The target is a phage tail protein from Bacillales.

Target sequence: MKETFLVKHAVGGRAFIDTGKHPVPYTWEQQGEQWLFSVQMDQPEQIAELLKWKDELNVFVFQEFENEPTRKLWFYVSGDGVQFTEDKGELTIVATSNITYIPDQFSAQ

Starting nanobody, numbered sequentially along the chain: QVQLVESGGGLVQPGGRLRLSCAASGFTDGIKAMQWYRQSPGTERELVAAIARNGKMKDYGDSVKGRFTISRDNAKTTVYLEMNSLKPEDTATYYCSALVGLTSYWGRGTQVTVSS

Computed backbone of the complex, before any changes:
């Protein structure tokens, strides 16, 4: 299974994090009815820009499988769930729901 | 029998505006999200906009950069695409899509032509 993590501006905008293009360390897990993302970031300009737009973020995970269609997870995130801990170089994102689906094959590129 | 019907396409001059509509009917399972895709000759189909059932989660393709707005009528299961500041590059067939479970259903598309 190959996984891609994407955080972008919701209004057709800039990708702040795209591990398919520029890998960064990240983890995510379900904690009860929420999903917690932890991302290691150390570039101040990138962090500041993401936080500036934290109320307008889309968070996606793409999961590619050998024997099954690719899954796309689209997470609901509010700005209250986005924090950066400077001492740890850690961005945390809390999502409260998600939509999981299989993208159309002819749109795969 | 599920059905998605797009309307509102047509010919418009650059800088103009159009409003596309997509009416969904016949869906017995809940629709999680509705989407607009487009395809120009010689290109792959690309996401234009998406709106989740909660009406709050919206996503837009990079190419429409704040020029397009997706909205929905919750009572009628109808989604709209407001297209402003249209460019010749926006010329395409626009398809409505409804996500149910893990599967997408597609309409037949409506043509938008922006001619200078």
């Amino acid at each position: 299974m190959k996984e891609t993590f994407l955080v972008k501006h919701a209004v057709g905008g800039r990708a702040f994090i795209d591990t398919g293009k520029h890998p960064v360390p990240y983890t995510w897990e379900q904690q009860g009815e929420q999903w917690l993302f932890s991302v290691q970031m150390d570039q101040p300009e990138q962090i500041a820009e993401l936080l500036k737009w934290k109320d307008e973020l889309n968070v996606f995970v793409f999961q590619e499988f050998e024997n099954e269609p690719t899954r796309k997870l689209w997470f609901y995130v509010s700005g209250d769930g986005v924090q950066f801990t400077e001492d740890k170089g850690e961005l945390t994102i809390v999502a409260t729901s998600n939509i999981t689906y299989i993208p159309d094959q002819f749109s795969a590129q | 029998q599920v059905q998605l019907v797009e309307s509102g396409g047509g010919l418009v001059q650059p800088g103009g505006r159009l409003r596309l509509s997509c009416a969904a009917s016949g869906f017995t399972d809940g629709i999680k999200a509705m989407q607009w895709y487009r395809q120009s000759p010689g290109t792959e189909r690309e996401l234009v906009a998406a709106i989740a059932r909660n009406g709050k989660m919206k996503d837009y393709g990079d190419s429409v950069k704040g020029r397009f707005t997706i909205s929905r009528d919750n009572a009628k299961t109808t989604v709209y695409l407001e297209m402003n500041s249209l460019k010749p590059e926006d010329t395409a067939t626009y398809y409505c899509s409804a996500l149910v479970g893990l599967t997408s259903y597609w309409g037949r598309g409506t043509q938008v032509t922006v001619s200078s």

None of these binders has been made or tested, and all structures and binding effects are computed predictions.

## Mutant 1: Q35L and D59R

Binder Gln35, in CDR1, only grazes target Tyr101. Binder Asp59, in CDR2, forms a salt bridge with target Lys8, hydrogen-bonds to Asn58, and rests against Asn58, Phe60 and Trp74. When Q35L and D59R are introduced, the predicted complex is weaker.

The mutant has no reliable binding geometry. Placing a positive charge beside target Lys8 is a plausible cause, although the two mutations cannot be judged separately here. The starting design remains the parent.

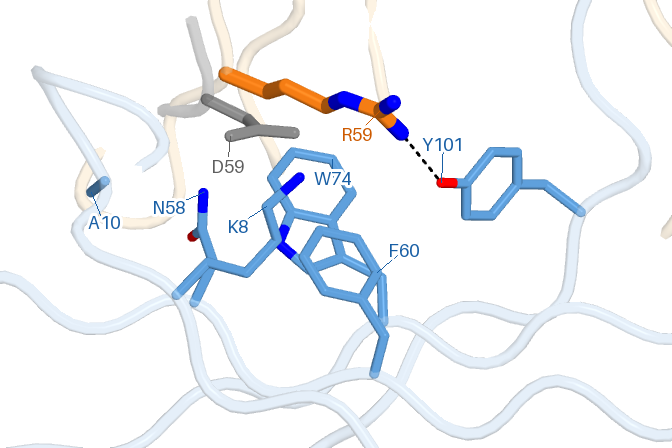
D59R near target Lys8, Asn58, Phe60 and Trp74, with the old side chain in gray, the new one in orange and target residues in blue. Dashes in these pictures mark polar contacts in a single prediction; a bond that most other predictions lack is treated as absent in the text.

## Mutant 2: A33L and K58I

Binder Ala33, in CDR1, makes marginal contact with target Trp74, while binder Lys58, in CDR2, hydrogen-bonds through its backbone to target Asn58. With A33L and K58I, affinity will probably increase.

Leu33 lies against target Trp74 and Tyr101, and Ile58 retains the backbone bond. Binder Met57 also reaches target Ile99, while binder Ala52 loses touch with Trp74. Better nonpolar filling beside the aromatic rings may explain the gain, though neither mutation is isolated. This mutant becomes the parent.

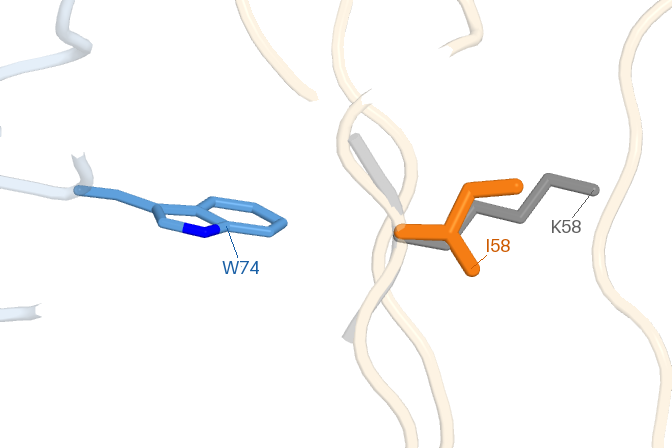
K58I shown with target Trp74.

## Mutant 3: K56R

Binder Lys56, in CDR2, leans on target Tyr76. The K56R mutant is predicted to engage the target about as strongly as the parent does.

Arg56 keeps that contact, while binder Lys65 loses one with target Gly12. Both long, cationic side chains can lie along an aromatic ring, which may make them interchangeable here. The parent is retained.

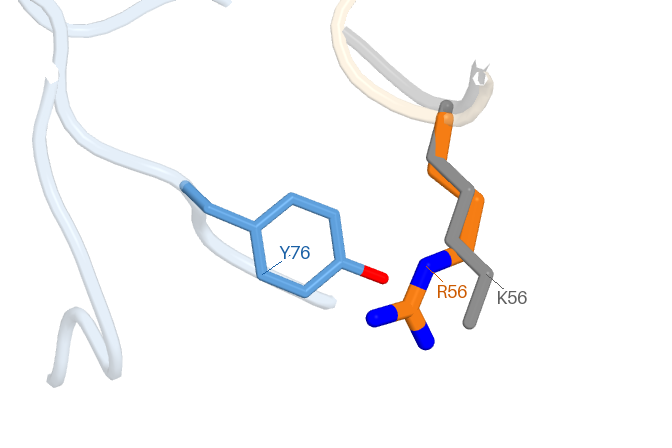
K56R beside target Tyr76.

## Mutant 4: D59P

In the parent, binder Asp59 pairs with target Lys8, hydrogen-bonds to Asn58 and touches Trp74. The modelled grip of the D59P mutant loosens.

No dependable pose emerges. Proline offers neither a charge nor a side-chain hydrogen-bonding group, and it may also distort a stretch of backbone that bonds to the target on either side. The mutation is dropped.

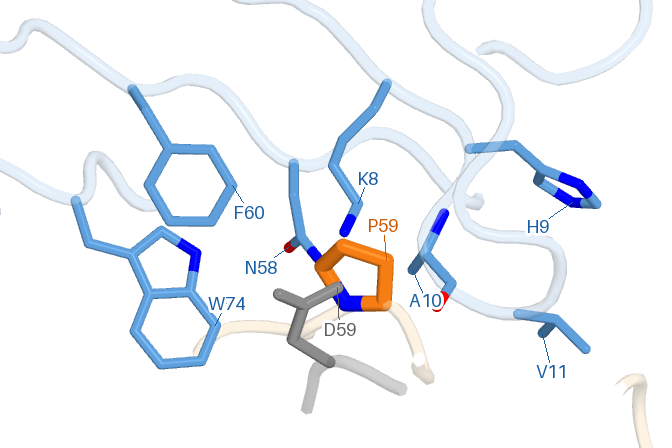
D59P overlaid on the parent's pose, near target Lys8, Asn58, Phe60 and Trp74.

## Mutant 5: L33M and S104N

Binder Leu33 contacts target Trp74 and Tyr101, whereas binder Ser104, in CDR3, has no steady partner. When L33M and S104N are introduced, the computed complex is essentially no different in strength.

Met33 touches the same rings, and Asn104 adds a hydrogen bond to the backbone of target Ile102. Methionine seems a fair substitute for leucine, and the new bond may merely replace one to water, though opposing effects could also cancel. Neither mutation is kept.

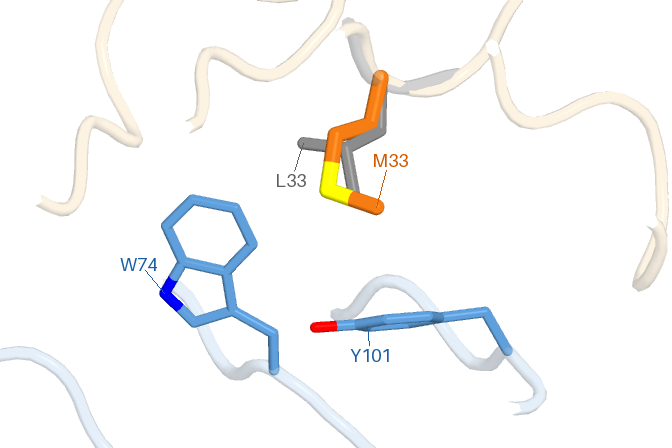
L33M with target Trp74 and Tyr101.

## Mutant 6: D59Y

Tyrosine replaces binder Asp59, the partner of target Lys8 and Asn58 and a neighbor of Trp74. With D59Y, affinity will probably fall sharply.

The mutant cannot be placed on the target with confidence. Although the site has aromatic walls, a bulky, neutral ring probably fits poorly and leaves Lys8 without its counter-charge. The parent stands.

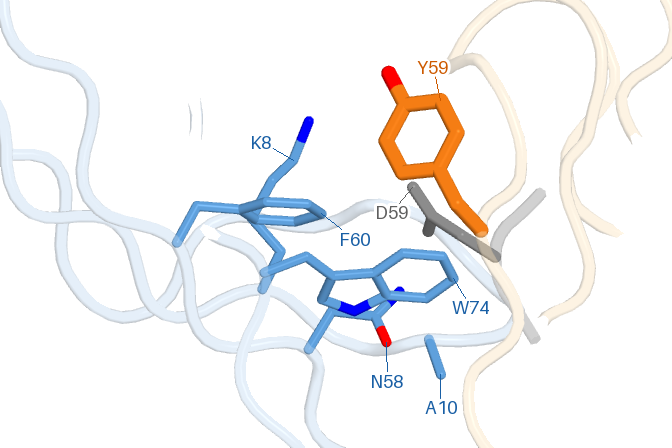
D59Y among target Lys8, Asn58, Phe60 and Trp74.

## Mutant 7: L33V, A50Y, I58V and D59F

Binder Leu33, Ala50 (CDR2) and Asp59 all touch target Trp74. Leu33 also meets Tyr101, Asp59 bonds to Lys8 and Asn58, and the backbone of binder Ile58 bonds to that same asparagine. The mutant carrying L33V, A50Y, I58V and D59F is predicted to engage the target far less strongly than the parent does.

Its position on the target is uncertain. Losing the aspartate could suffice, and the added rings may crowd Trp74, but the blame cannot be apportioned. All four mutations are discarded.

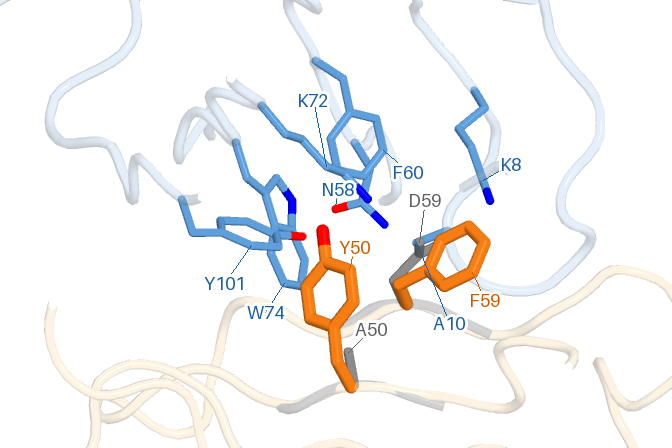
D59F and A50Y overlaid on the parent's pose, near target Lys8, Phe60, Trp74 and Tyr101.

## Mutant 8: D59H

Histidine takes the place of binder Asp59, which links target Lys8 and Asn58 beside Trp74. The predicted grip of the D59H mutant loosens.

No well-defined complex results. Histidine can form hydrogen bonds but lacks the negative charge, suggesting that polarity alone is insufficient here. Asp59 stays.

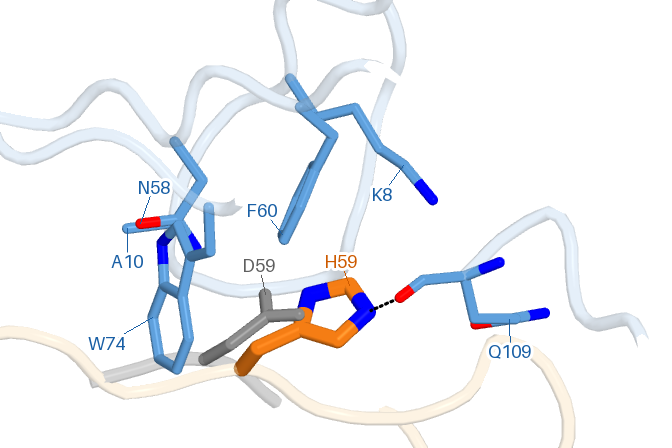
D59H near target Lys8, Asn58, Phe60 and Trp74.

## Mutant 9: M57P

Binder Met57, in CDR2, spreads across target Trp74, Tyr76 and Ile99. When M57P is introduced, the modelled complex is weaker.

The binding arrangement becomes unreliable. Proline's compact ring probably cannot cover the same nonpolar surface, and it may constrain the backbone leading into binder residues 58 and 59. Met57 is retained.

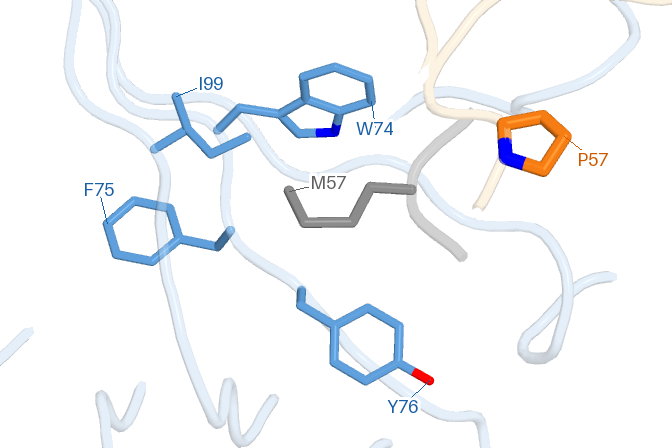
M57P overlaid on the parent's pose, with target Trp74, Tyr76 and Ile99.

## Mutant 10: D59R

Here arginine alone replaces binder Asp59, which contacts target Lys8, Asn58 and Trp74. With D59R, affinity is expected to decrease greatly.

No credible pose is found. Charge reversal is thus damaging without Q35L, probably because a long cation now faces Lys8 where a short anion paired with it. The parent is unchanged.

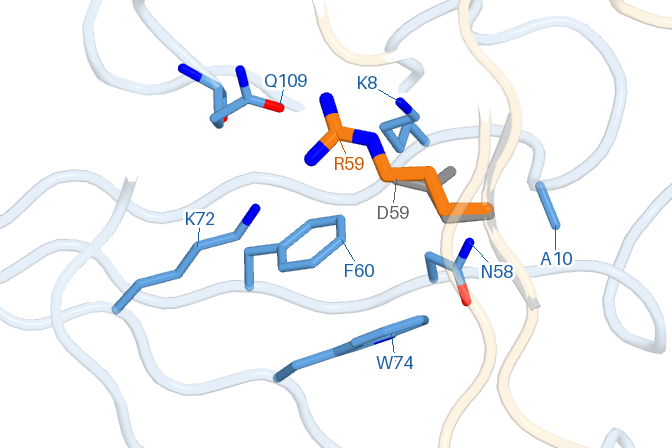
D59R overlaid on the parent's pose, near target Lys8, Asn58, Phe60 and Trp74.

## Mutant 11: L33Y

Binder Leu33 sits against target Trp74 and Tyr101. The L33Y mutant is predicted to engage the target much less strongly than the parent does.

The model yields no trustworthy placement. Aromatic neighbors do not guarantee room for another ring, and a space that accepts leucine or flexible methionine may be too confined for tyrosine. Leu33 stays.

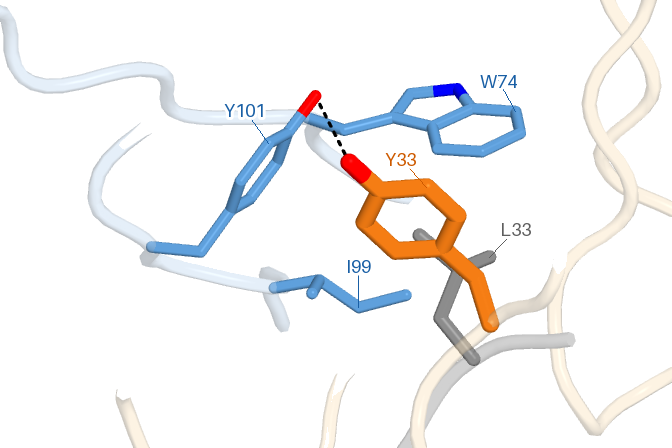
L33Y beside target Trp74, Ile99 and Tyr101.

## Mutant 12: S104R

Binder Ser104, in CDR3, makes no persistent contact with the target. The computed grip of the S104R mutant tightens greatly.

Arg104 hydrogen-bonds to the backbone of target Ile102 and lies against target Asp104. Elsewhere, binder Arg45 gains a salt bridge to that aspartate, binder Tyr37 meets target Ser107, and binder Lys32 bonds to the backbone of target Thr100. Binder Met57 and Lys65 lose their contacts with target Ile99 and Gly12, respectively.

Asparagine also bonded to the Ile102 backbone, without net benefit in mutant 5. Arginine's advantage therefore probably comes from its reach and positive charge beside an acidic loop, together with the surrounding adjustments. This mutant becomes the parent.

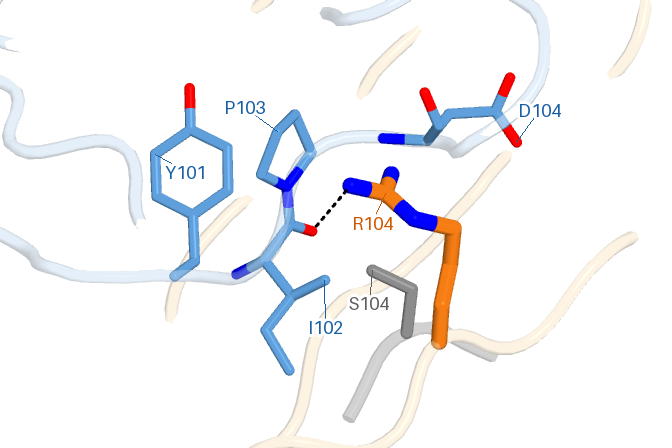
S104R alongside target Tyr101, Ile102, Pro103 and Asp104.

## Mutant 13: K32M

Binder Lys32, in CDR1, rests on target Ile99 and hydrogen-bonds to the backbone of Thr100. When K32M is introduced, the predicted complex is tighter.

Met32 gives up the hydrogen bond but contacts both Ile99 and Tyr101. This patch apparently suits a nonpolar chain, which avoids the cost of drawing a charged group out of water. K32M is carried into the new parent.

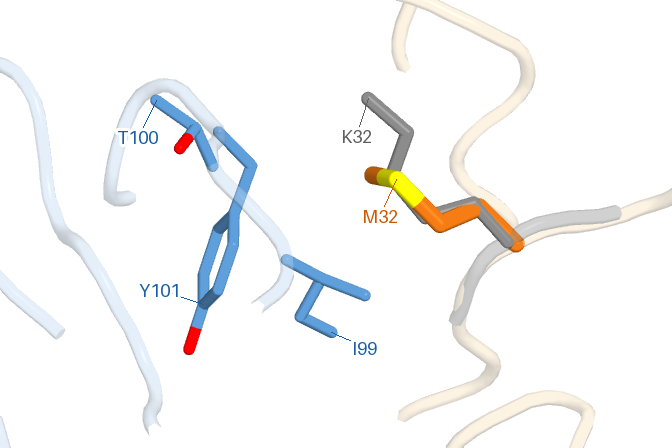
K32M with target Ile99, Thr100 and Tyr101.

## Mutant 14: L33Y and D59N

Binder Leu33 now touches target Trp74, Ile99 and Tyr101. Binder Asp59 bonds to target Lys8 and Asn58 and lies against Phe60 and Trp74. With L33Y and D59N, affinity will probably drop steeply.

The pose is left unresolved. Asparagine preserves aspartate's size while removing its charge, but L33Y was already very damaging alone, so this mutant cannot establish what the charge is worth. Both mutations are set aside.

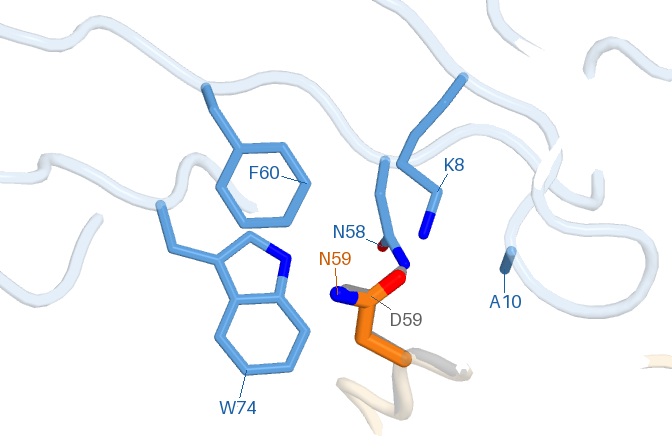
D59N overlaid on the parent's pose, near target Lys8, Asn58, Phe60 and Trp74.

## Mutant 15: K56R

Binder Lys56 still lies against target Tyr76, now in a parent that includes Met32 and Arg104. The K56R mutant is expected to engage the target about as strongly as this parent does.

Arg56 again preserves the contact and finds no new partner, suggesting that the tyrosine accepts either cation. Lys56 is left in place.

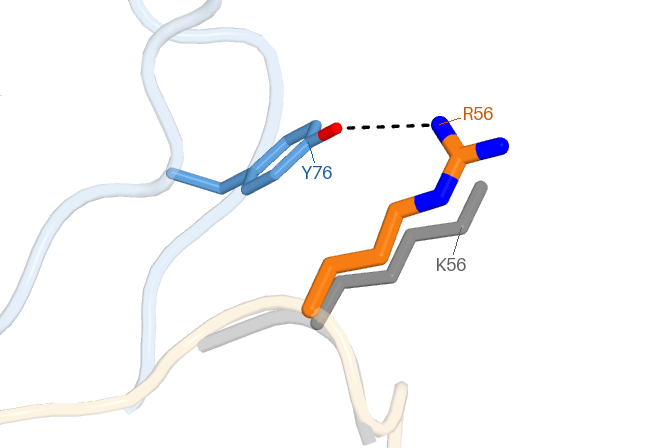
K56R next to target Tyr76.

## Mutant 16: I58L

Binder Ile58 contacts the target through a backbone hydrogen bond to Asn58. The predicted grip of the I58L mutant loosens drastically.

No reliable pose is obtained, and the contacts do not explain why. Leucine has the same backbone groups, and the unbranched lysine of the starting design also supported this bond. The parent keeps Ile58.

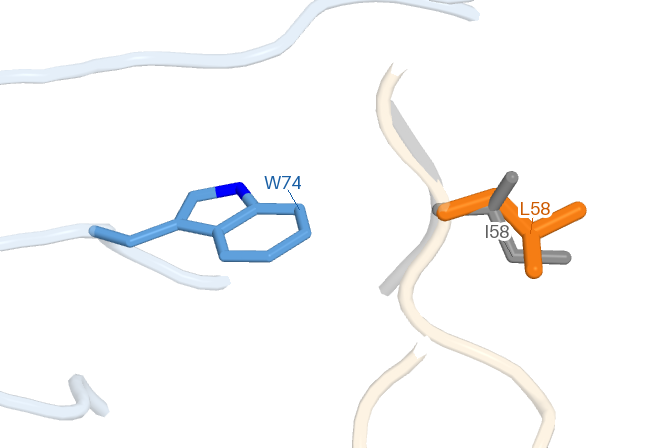
I58L overlaid on the parent's pose, with target Trp74.

## Mutant 17: G30S

Binder Gly30, in CDR1, has no lasting target contact. When G30S is introduced, the modelled complex is about as tight as before.

Ser30 finds no partner either, so the small added side chain probably stays clear of the interface. The mutation is not adopted.

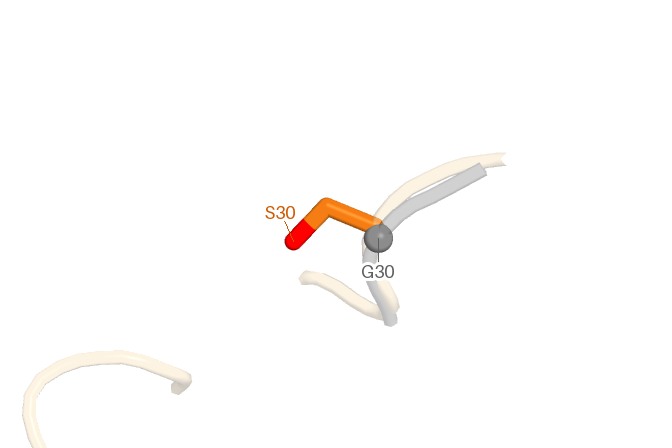
G30S, with no target residue near enough to be drawn.

## Mutant 18: L33W

Binder Leu33 nestles against target Trp74, Ile99 and Tyr101. With L33W, affinity will probably decrease sharply.

The mutant lacks a convincing binding mode. As with tyrosine, a large rigid ring seems to exceed the space available. The parent is retained.

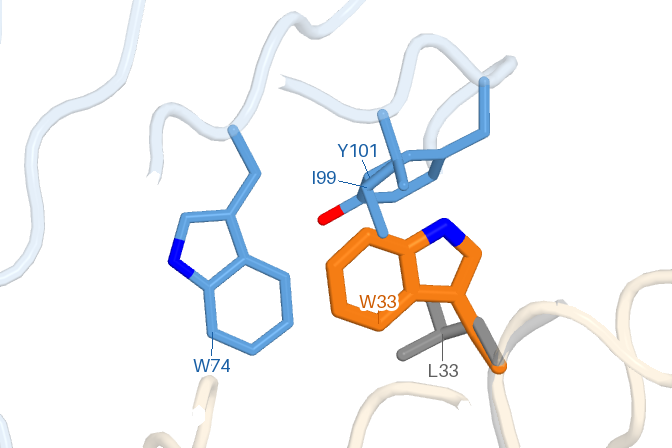
L33W overlaid on the parent's pose, among target Trp74, Ile99 and Tyr101.

## Mutant 19: G55P, K56R, I58K and L99I

In the binder's CDR2, Gly55 has no steady contact, Lys56 touches target Tyr76, and Ile58 bonds through its backbone to target Asn58. Binder Leu99, in CDR3, rests on target Tyr101. The mutant combining G55P, K56R, I58K and L99I is predicted to engage the target more strongly than the parent does.

Pro55 makes no steady contact, the other new residues keep their predecessors' partners, and binder Tyr37 loses target Ser107. These contacts do not account for the gain. Proline might stiffen CDR2, or isoleucine fit Tyr101 better, but only K56R was examined alone, and it was neutral. All four mutations are kept.

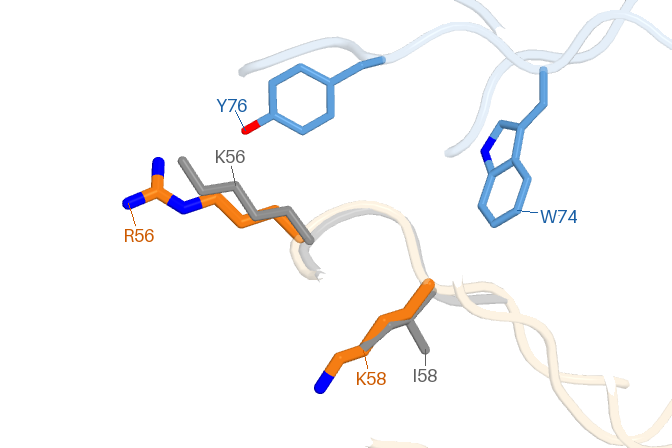
I58K and K56R with target Trp74 and Tyr76.

## The resulting design

Mutant 19 is the best design overall, with a confidently modelled interface and much stronger predicted binding than the starting nanobody. It carries K32M, A33L, G55P, K56R, L99I and S104R, with position 58 restored to lysine.

Final sequence: QVQLVESGGGLVQPGGRLRLSCAASGFTDGIMLMQWYRQSPGTERELVAAIARNPRMKDYGDSVKGRFTISRDNAKTTVYLEMNSLKPEDTATYYCSAIVGLTRYWGRGTQVTVSS

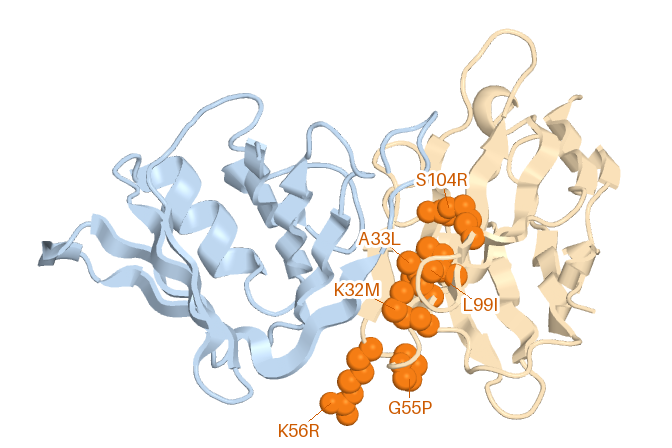
The final complex, with the target in pale blue, the binder in pale orange and side chains that differ from the start as orange spheres.

## What the target wants

The predictions favor aspartate at binder position 59, pairing with target Lys8 and hydrogen-bonding to Asn58. Every mutant lacking it fares worse, although glutamate was not examined. On either side, the backbones of binder Lys58 and Tyr60 add hydrogen bonds to target Asn58, Lys8 and Ala10.

Across the strand surface formed by target Trp74, Tyr76, Ile99 and Tyr101, the models favor nonpolar, nonaromatic side chains: methionine at binder positions 32 and 57, leucine or perhaps methionine at 33, and isoleucine or leucine at 99. Either lysine or arginine at binder position 56 suits target Tyr76. The loop bearing target Ile102 and Asp104 appears to reward positive charge, supplied by binder Arg104 and framework Arg45.

The predictions argue against replacing binder Asp59, putting a large aromatic ring at position 33 or proline at 57, and, for reasons the contacts leave open, using leucine at 58.